Client: How does the starting design sit on its target, SsrA-binding protein?

Target: MADSGGIKVLSENRQARFQYEILETFETGIELLGTEVKSIRAGKVNLRDGFALVRNGEVWLHNIHISPHQQASAYYNHDPLRTRKLLMHREEIRKLIGKVEQKGLTLVPLKMYLKQGWVKVTLGLGRGKKLHDKRETERRRQDQRDIQRAIKRA

Starting binder: QQFSLVKAKIHLRSVARRFRAGQVGADYVEMTLELYEQAARQFGGEDDAELQRLLRELRRELRAAQ

Structure prediction before any mutation:
Amino acid sequence: MADSGGIKVLSENRQARFQYEILETFETGIELLGTEVKSIRAGKVNLRDGFALVRNGEVWLHNIHISPHQQASAYYNHDPLRTRKLLMHREEIRKLIGKVEQKGLTLVPLKMYLKQGWVKVTLGLGRGKKLHDKRETERRRQDQRDIQRAIKRA
Amino acid sequence: QQFSLVKAKIHLRSVARRFRAGQVGADYVEMTLELYEQAARQFGGEDDAELQRLLRELRRELRAAQ
Repeated sequence: MADSGGIKVLSENRQARFQYEILETFETGIELLGTEVKSIRAGKVNLRDGFALVRNGEVWLHNIHISPHQQASAYYNHDPLRTRKLLMHREEIRKLIGKVEQKGLTLVPLKMYLKQGWVKVTLGLGRGKKLHDKRETERRRQDQRDIQRAIKRA
Repeated sequence: QQFSLVKAKIHLRSVARRFRAGQVGADYVEMTLELYEQAARQFGGEDDAELQRLLRELRRELRAAQ
């Protein structure tokens, strides 16, 4: 029901759901420049590798890419990787602060969408590290195979 | 890495260029530095020499402008 009720999904971070177990989600607004709004409405946003941090009671989104607006000069365009403020209720931010201080938890953008004309970001609280476990498991499997080949030749 | 060192380095170079050109202010530069320093501690990057050089150089430029 992604388009039901005036909701239009503009970008999804599918890699984040592979990399993290998502424990909780929050609907947020995002503070944008005019050239960014135009690019986002055209779907020219990439959430891959994005993350958010809390600083001085505010939540800041990093490493997302919003393409330059083609009709604006380089001087007037936004920095595609600009750090952007997420807009959340104060009570939600307090909840996040307590949780993000736990080790192994990361705030990641899951999707960006239009809701009744407003740009929204679904922010996820995720637990990661499965990729490190996969690499260690593969090393152990390779080591075991090498040992078995050596024994067989003996 | 929980965050992209490549994107962080690109962003830091862009911020430095924009700061020298007067396109972003000292408050934005300071915030960007603090957040990337925090990210490097939390997600890895303290041992990346280029990232640390970019952070150090931008902070030096910020201090010289204040």

Consultant: The binder's opening loop and first helix meet target loops around Asp49, Asn63 and Asp79 to Arg82. Its second helix lies across strands bearing the target's Phe51, Leu53, Arg55, Trp60 and His62. None of these binders has been made or tested; structures and outcomes alike are computed.

Client: Each step swaps binder residues in the parent, the best design so far. If Ser4Asn and Glu34Asp were the only differences, would binding stay the same?

Consultant: No, it is predicted to increase. In the opening loop, Asn4 adds a hydrogen bond to target Asp49, which serine only rested against. On helix two, the shorter Asp34 keeps the salt bridge to target Arg55 and also nestles against it. Either could help, and both carry forward.

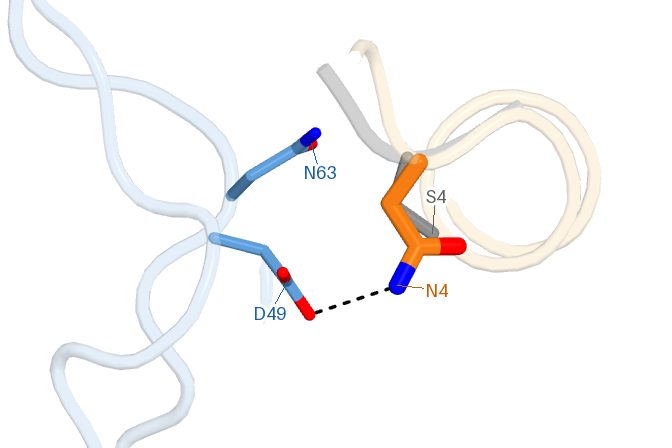
Ser4Asn beside target Asp49 and Asn63, with the old side chain gray, the new orange and target residues blue. In every panel, a dashed line is a polar contact in that particular model; the text goes by what most predictions agree on, which may be fewer bonds.

Client: Are Lys7Ser and Tyr36Gln gain-of-affinity swaps?

Consultant: No, predicted affinity falls sharply. Lys7, on helix one, forms a salt bridge with target Asp49 and hydrogen bonds to the backbone of Arg48 and Asn63; serine lacks the reach and charge. On helix two, Gln36 loses tyrosine's hydrogen bond to target Asn63.

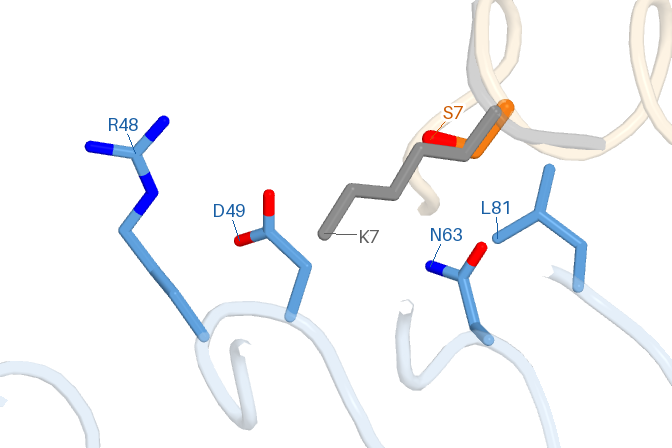
Lys7Ser with target Arg48, Asp49, Asn63 and Leu81.

Client: Assess whether Leu35Ile and Tyr36Phe damage binding.

Consultant: They do; modelled binding suffers badly. Ile35, on helix two, still meets target Leu53, Arg55, Trp60 and His62, while Phe36 lacks the hydroxyl that bonded to target Asn63. That loss may matter, though so may isoleucine's different branching.

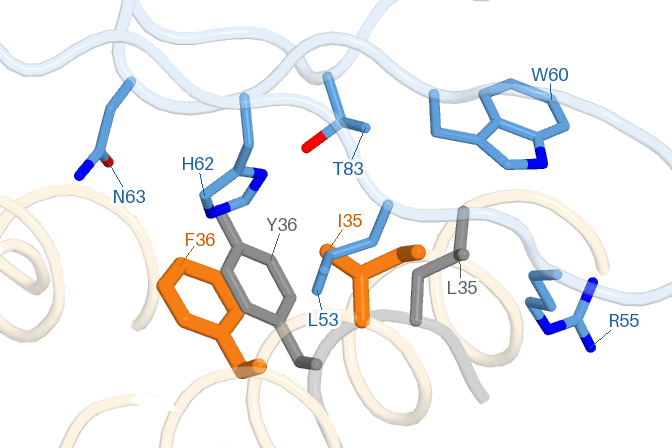
Leu35Ile and Tyr36Phe near target Trp60, His62 and Asn63.

Client: Are Phe3Met and Asp34Glu neutral?

Consultant: Yes, about neutral in the predictions. Met3 takes over phenylalanine's hydrophobic contact with target Phe51, and Glu34 preserves the salt bridge to target Arg55. The parent stays.

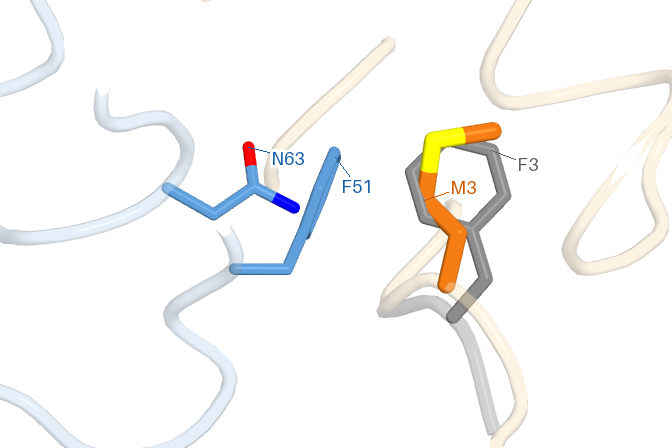
Phe3Met near target Phe51 and Asn63.

Client: With only Lys7Val and Ser14Tyr, would binding stay the same?

Consultant: No, it is expected to drop steeply. Val7 retains target Leu81 but none of lysine's polar bonds. Further along helix one, Tyr14 replaces serine's hydrogen bond to target Asp79 with bulky packing, and the binder shifts.

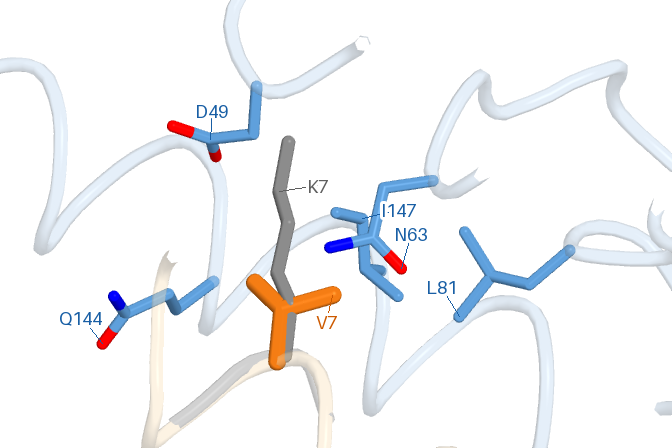
Lys7Val near target Asp49, Asn63 and Leu81, with the old binder overlaid on the new pose.

Client: Do Lys7Trp and Gln23Tyr gain affinity?

Consultant: No, they greatly reduce predicted affinity, leaving no reliable placement. Tryptophan cannot supply Lys7's charge, a plausible cause. Gln23, between the helices, lay against target Tyr75; its replacement's effect is unknown.

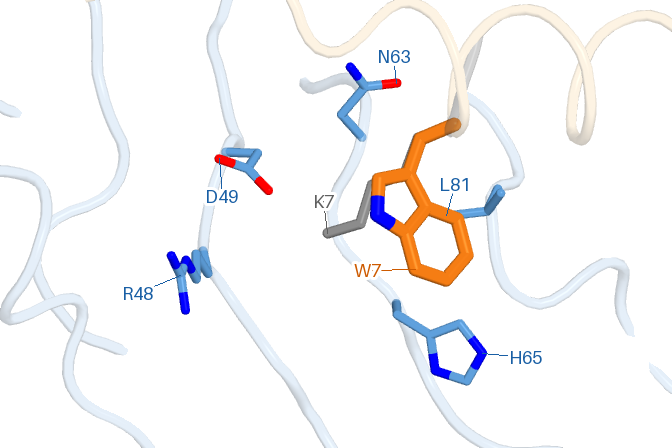
Lys7Trp overlaid on the parent's pose, near target Arg48, Asp49 and Asn63.

Client: Do Arg18Glu and Met31Leu damage binding?

Consultant: They do, severely, in the prediction, and the pose becomes uncertain. Arg18, on helix one, paired with target Asp79, which glutamate would probably repel. Met31, on helix two, covered target Arg55, Trp60 and Thr83, where leucine might fit differently.

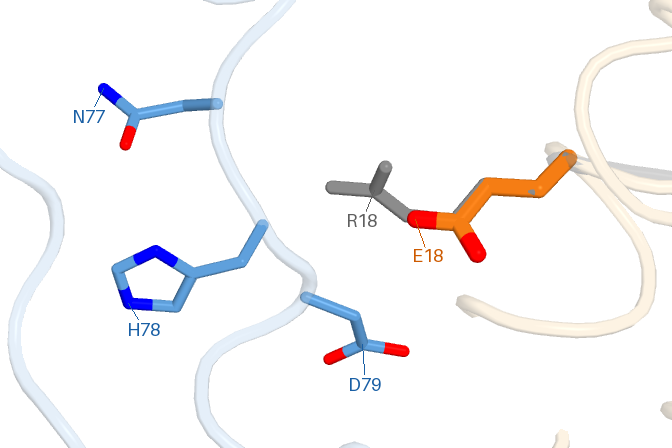
Arg18Glu overlaid on the parent's pose, near target Asn77, His78 and Asp79.

Client: Is Leu35Tyr with Ala39Ser neutral?

Consultant: No, it is predicted to be very detrimental, with no dependable pose. Tyrosine may be too large for Leu35's seat on the target's strands. A helical turn onward, serine brings a polar hydroxyl where Ala39 met target Phe51.

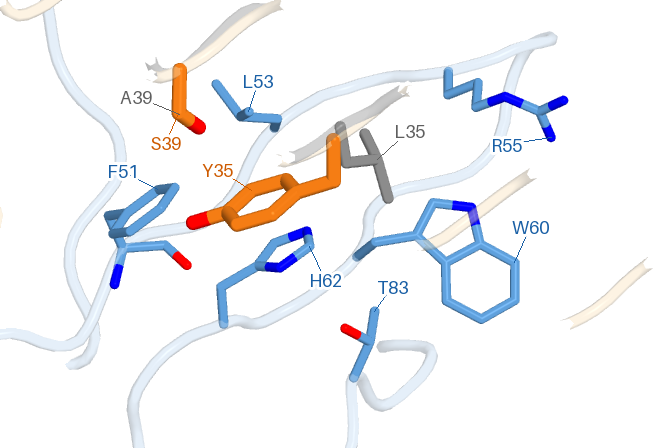
Leu35Tyr and Ala39Ser overlaid on the parent's pose, near target Phe51, Leu53 and Trp60.

Client: Would Phe3Met and Met31Ile leave binding the same?

Consultant: No, computed binding increases. Met3 maintains contact with target Phe51. Ile31 stays against target Arg55 and Trp60 but releases Thr83, which now hydrogen-bonds to binder Thr32, perhaps given room by the shorter side chain. Binder Gln1 also settles against target Tyr20. Neither swap is isolated, and both join the parent.

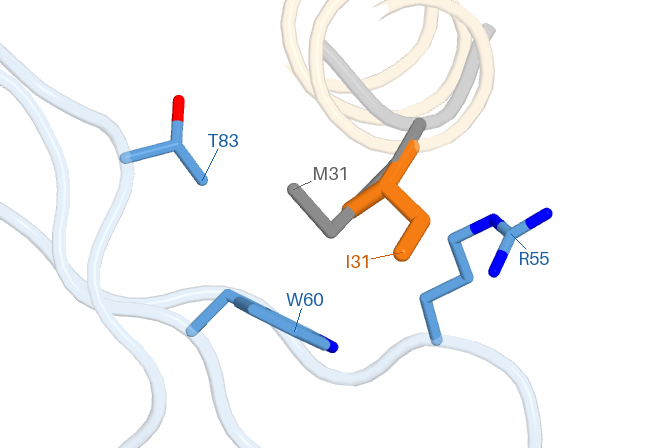
Met31Ile with target Arg55, Trp60 and Thr83.

Client: Are Ser14Lys and Glu30Val gain-of-affinity swaps?

Consultant: No, predicted affinity plunges, and no trustworthy pose emerges. Lysine might seem suited to target Asp79, but could be too long to replace serine's close hydrogen bond. Glu30, on helix two, only grazed target Arg55, though valine also favors helices less.

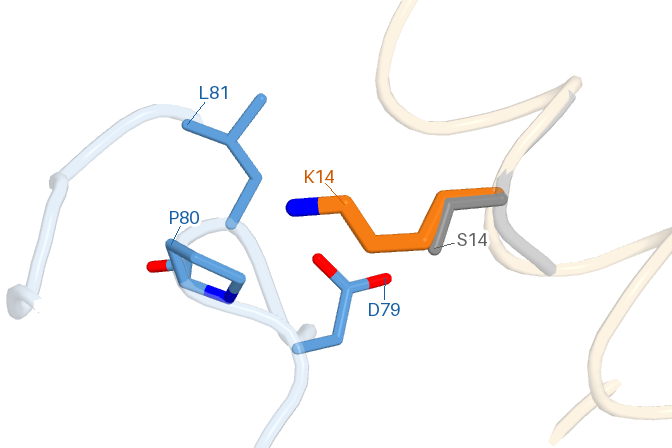
Ser14Lys overlaid on the parent's pose, near target Asp79, Pro80 and Leu81.

Client: Assess whether Lys7Leu and Asp34Lys harm binding.

Consultant: They do; modelled binding suffers heavily. Leu7 touches target Asp49 without lysine's polar bonds, while Lys34 turns the salt bridge with target Arg55 into a meeting of positive charges. The binder shifts, losing contacts with target Thr83.

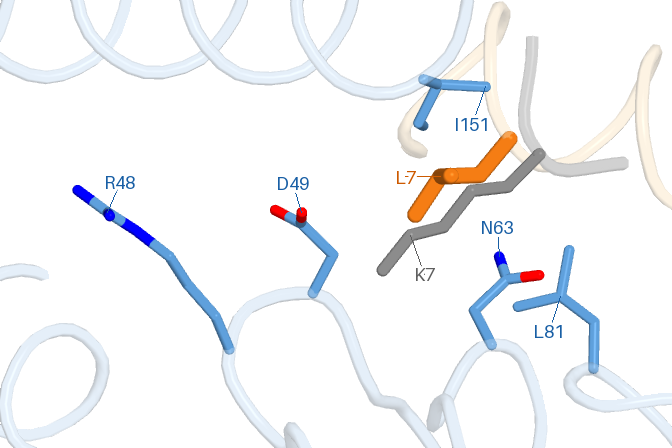
Lys7Leu near target Arg48, Asp49, Asn63 and Leu81.

Client: Are Ile31Phe and Tyr36Ser neutral?

Consultant: No, they are predicted to be highly detrimental, and the binder's position is unresolved. Phenylalanine may crowd target Arg55 and Trp60, while serine is probably too short for tyrosine's contacts with target His62 and Asn63.

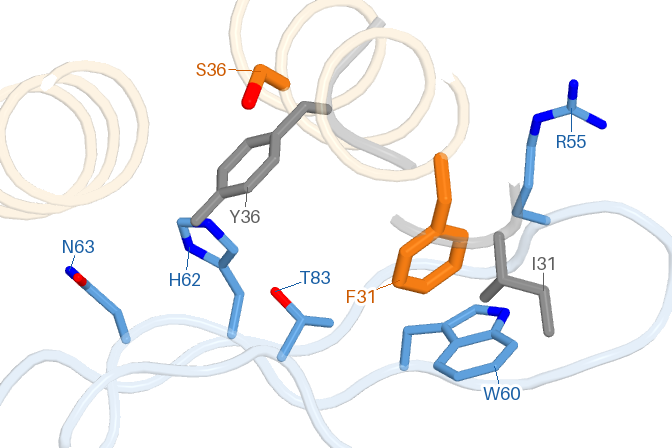
Ile31Phe and Tyr36Ser near target Arg55, Trp60, His62 and Asn63.

Client: Given only Asn4Phe and Ser14Asn, would binding hold steady?

Consultant: No, it is expected to fall greatly, without a credible pose. Phenylalanine cannot make Asn4's hydrogen bond to target Asp49. Asn14 could donate one to target Asp79, but perhaps not with serine's geometry.

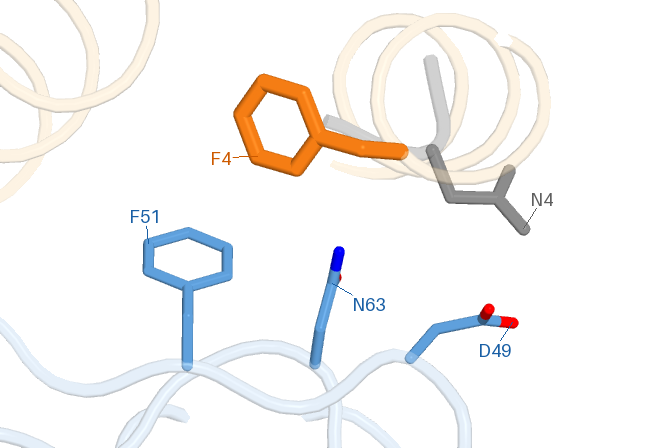
Asn4Phe near target Asp49, Phe51 and Asn63.

Client: Do Leu35Phe and Ala39Ser raise affinity?

Consultant: No, predicted affinity is far lower, and placement is unreliable. A ring may again overfill Leu35's site, but both aromatic swaps come with Ala39Ser, so a hydroxyl beside target Phe51 could equally be responsible.

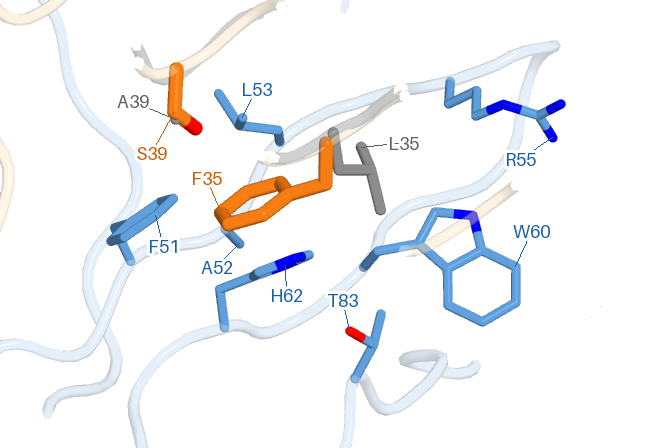
Leu35Phe and Ala39Ser overlaid on the parent's pose, near target Phe51, Leu53 and Trp60.

Client: Do Gln23Asn and Tyr28Lys damage binding?

Consultant: They do; computed binding suffers greatly. The shorter Asn23 loses target Tyr75. Tyr28, on helix two, lay against target Arg82 and hydrogen-bonded to Thr83's backbone. Lysine holds neither, possibly repelled by the arginine.

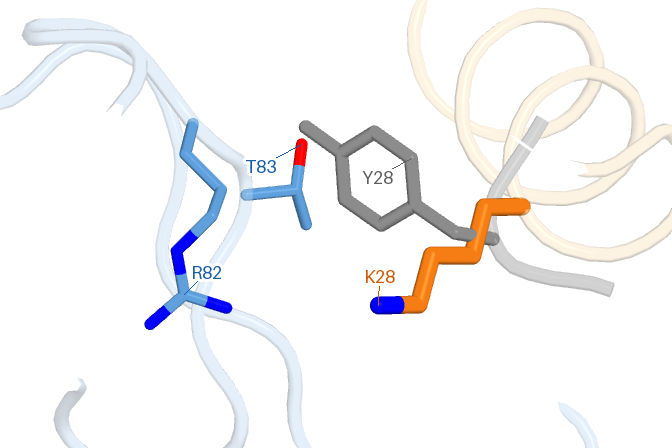
Tyr28Lys with target Arg82 and Thr83.

Client: Is Asn4Ser with Lys7Arg neutral?

Consultant: No, it is predicted to be detrimental. Arg7 reproduces lysine's contacts, but Ser4 loses the hydrogen bond to target Asp49, and binder Tyr36 loses its bond to target Asn63. Those losses may explain it, though arginine could contribute.

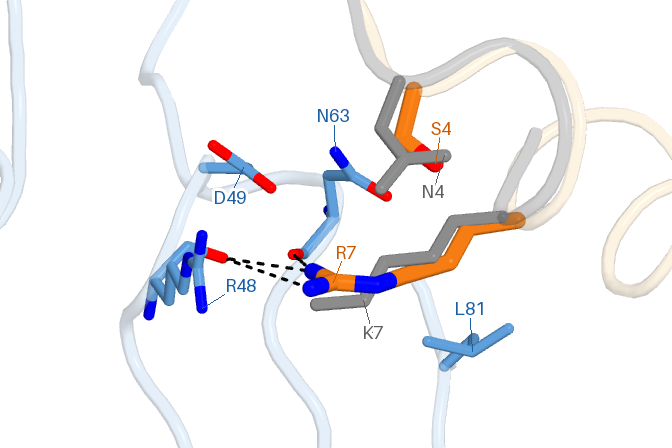
Lys7Arg and Asn4Ser near target Arg48, Asp49, Asn63 and Leu81.

Client: If only Asn4Gln and Ala8Gly changed, would binding stay the same?

Consultant: No, the predictions show a large decrease. The longer Gln4 leaves target Asp49 for Phe51, and binder Met3 loses that ring. Position 8 only brushes target Asn63 either way, but glycine may loosen helix one.

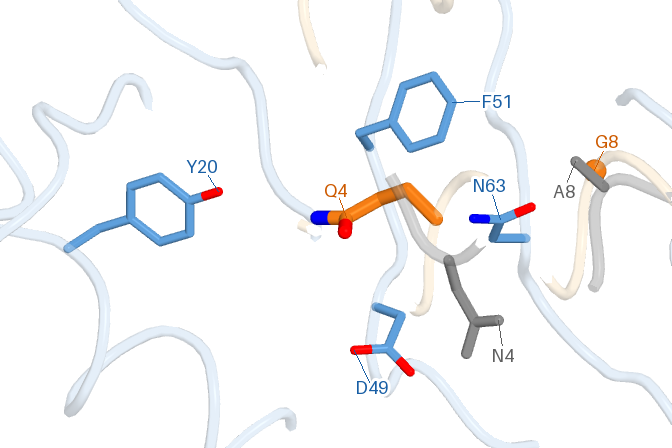
Asn4Gln and Ala8Gly near target Asp49, Phe51 and Asn63.

Client: Do Met3Phe and Ser14Leu gain affinity?

Consultant: No, they reduce predicted affinity. Phe3 still meets target Phe51, while Leu14 touches target Asp79 without serine's hydrogen bond. Binder His11 picks up a bond to that aspartate, apparently not enough to compensate.

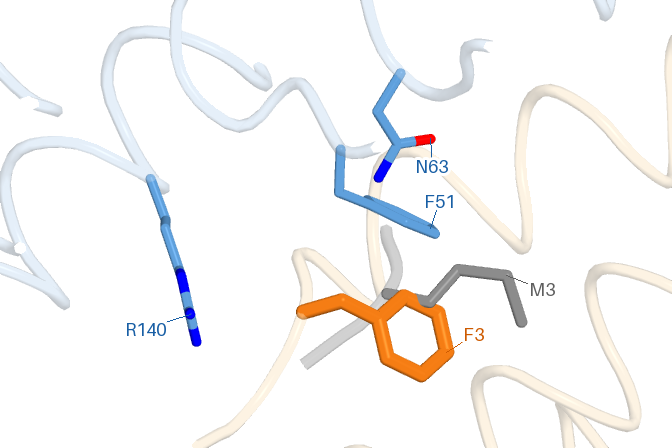
Met3Phe near target Phe51, Asn63 and Arg140.

Client: Assess whether Met3Leu and Asn4Lys damage binding.

Consultant: They do; modelled binding is far weaker. Leu3 moves from target Phe51 to Asp49. Lys4 hydrogen-bonds to target Tyr20 and forms no salt bridge with Asp49, while binder Lys7 loses its bond to target Asn63's backbone. The rearranged loop seems to fit less well.

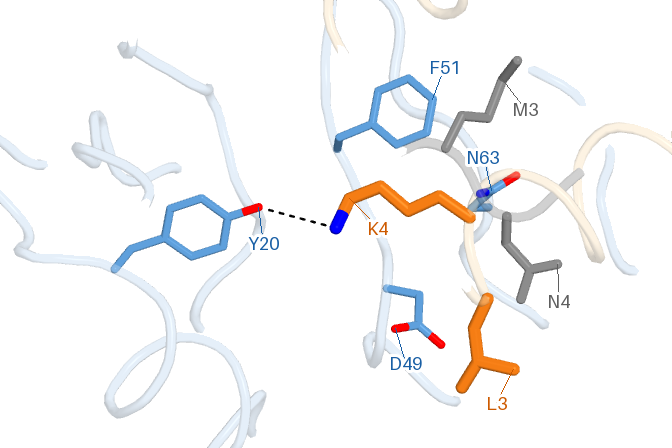
Asn4Lys and Met3Leu near target Tyr20, Asp49, Phe51 and Asn63.

Client: Which design comes out best, and what does this target want?

Consultant: The best carries Phe3Met, Ser4Asn, Met31Ile and Glu34Asp. It is predicted to bind far better than the start, with a confidently modelled interface.

Final binder: QQMNLVKAKIHLRSVARRFRAGQVGADYVEITLDLYEQAARQFGGEDDAELQRLLRELRRELRAAQ

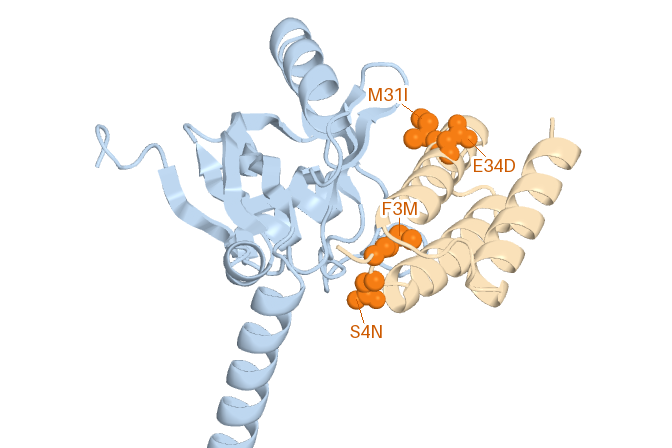
The final complex, target pale blue and binder pale orange, with changed side chains as orange spheres.

Consultant: The predictions favor precise polar partners for the target's loops: Asn4 and Lys7 at target Asp49, Ser14 and Arg18 at target Asp79, and Tyr36's hydroxyl at target Asn63. Against the target's strands, they favor hydrophobic side chains of modest size, namely Met3, Ile31, Leu35 and Ala39, with an acid at binder position 34 facing target Arg55. Binder Tyr28 and Thr32 hold target Thr83, and binder Phe43, never varied, covers target Phe51 and Leu53.

Because the swaps come in pairs, individual blame remains an inference. Still, the predictions argue against removing position 7's charge, enlarging position 14, dropping tyrosine at 28 or 36, putting rings at 31 or 35, and placing like charges beside target Asp79 or Arg55.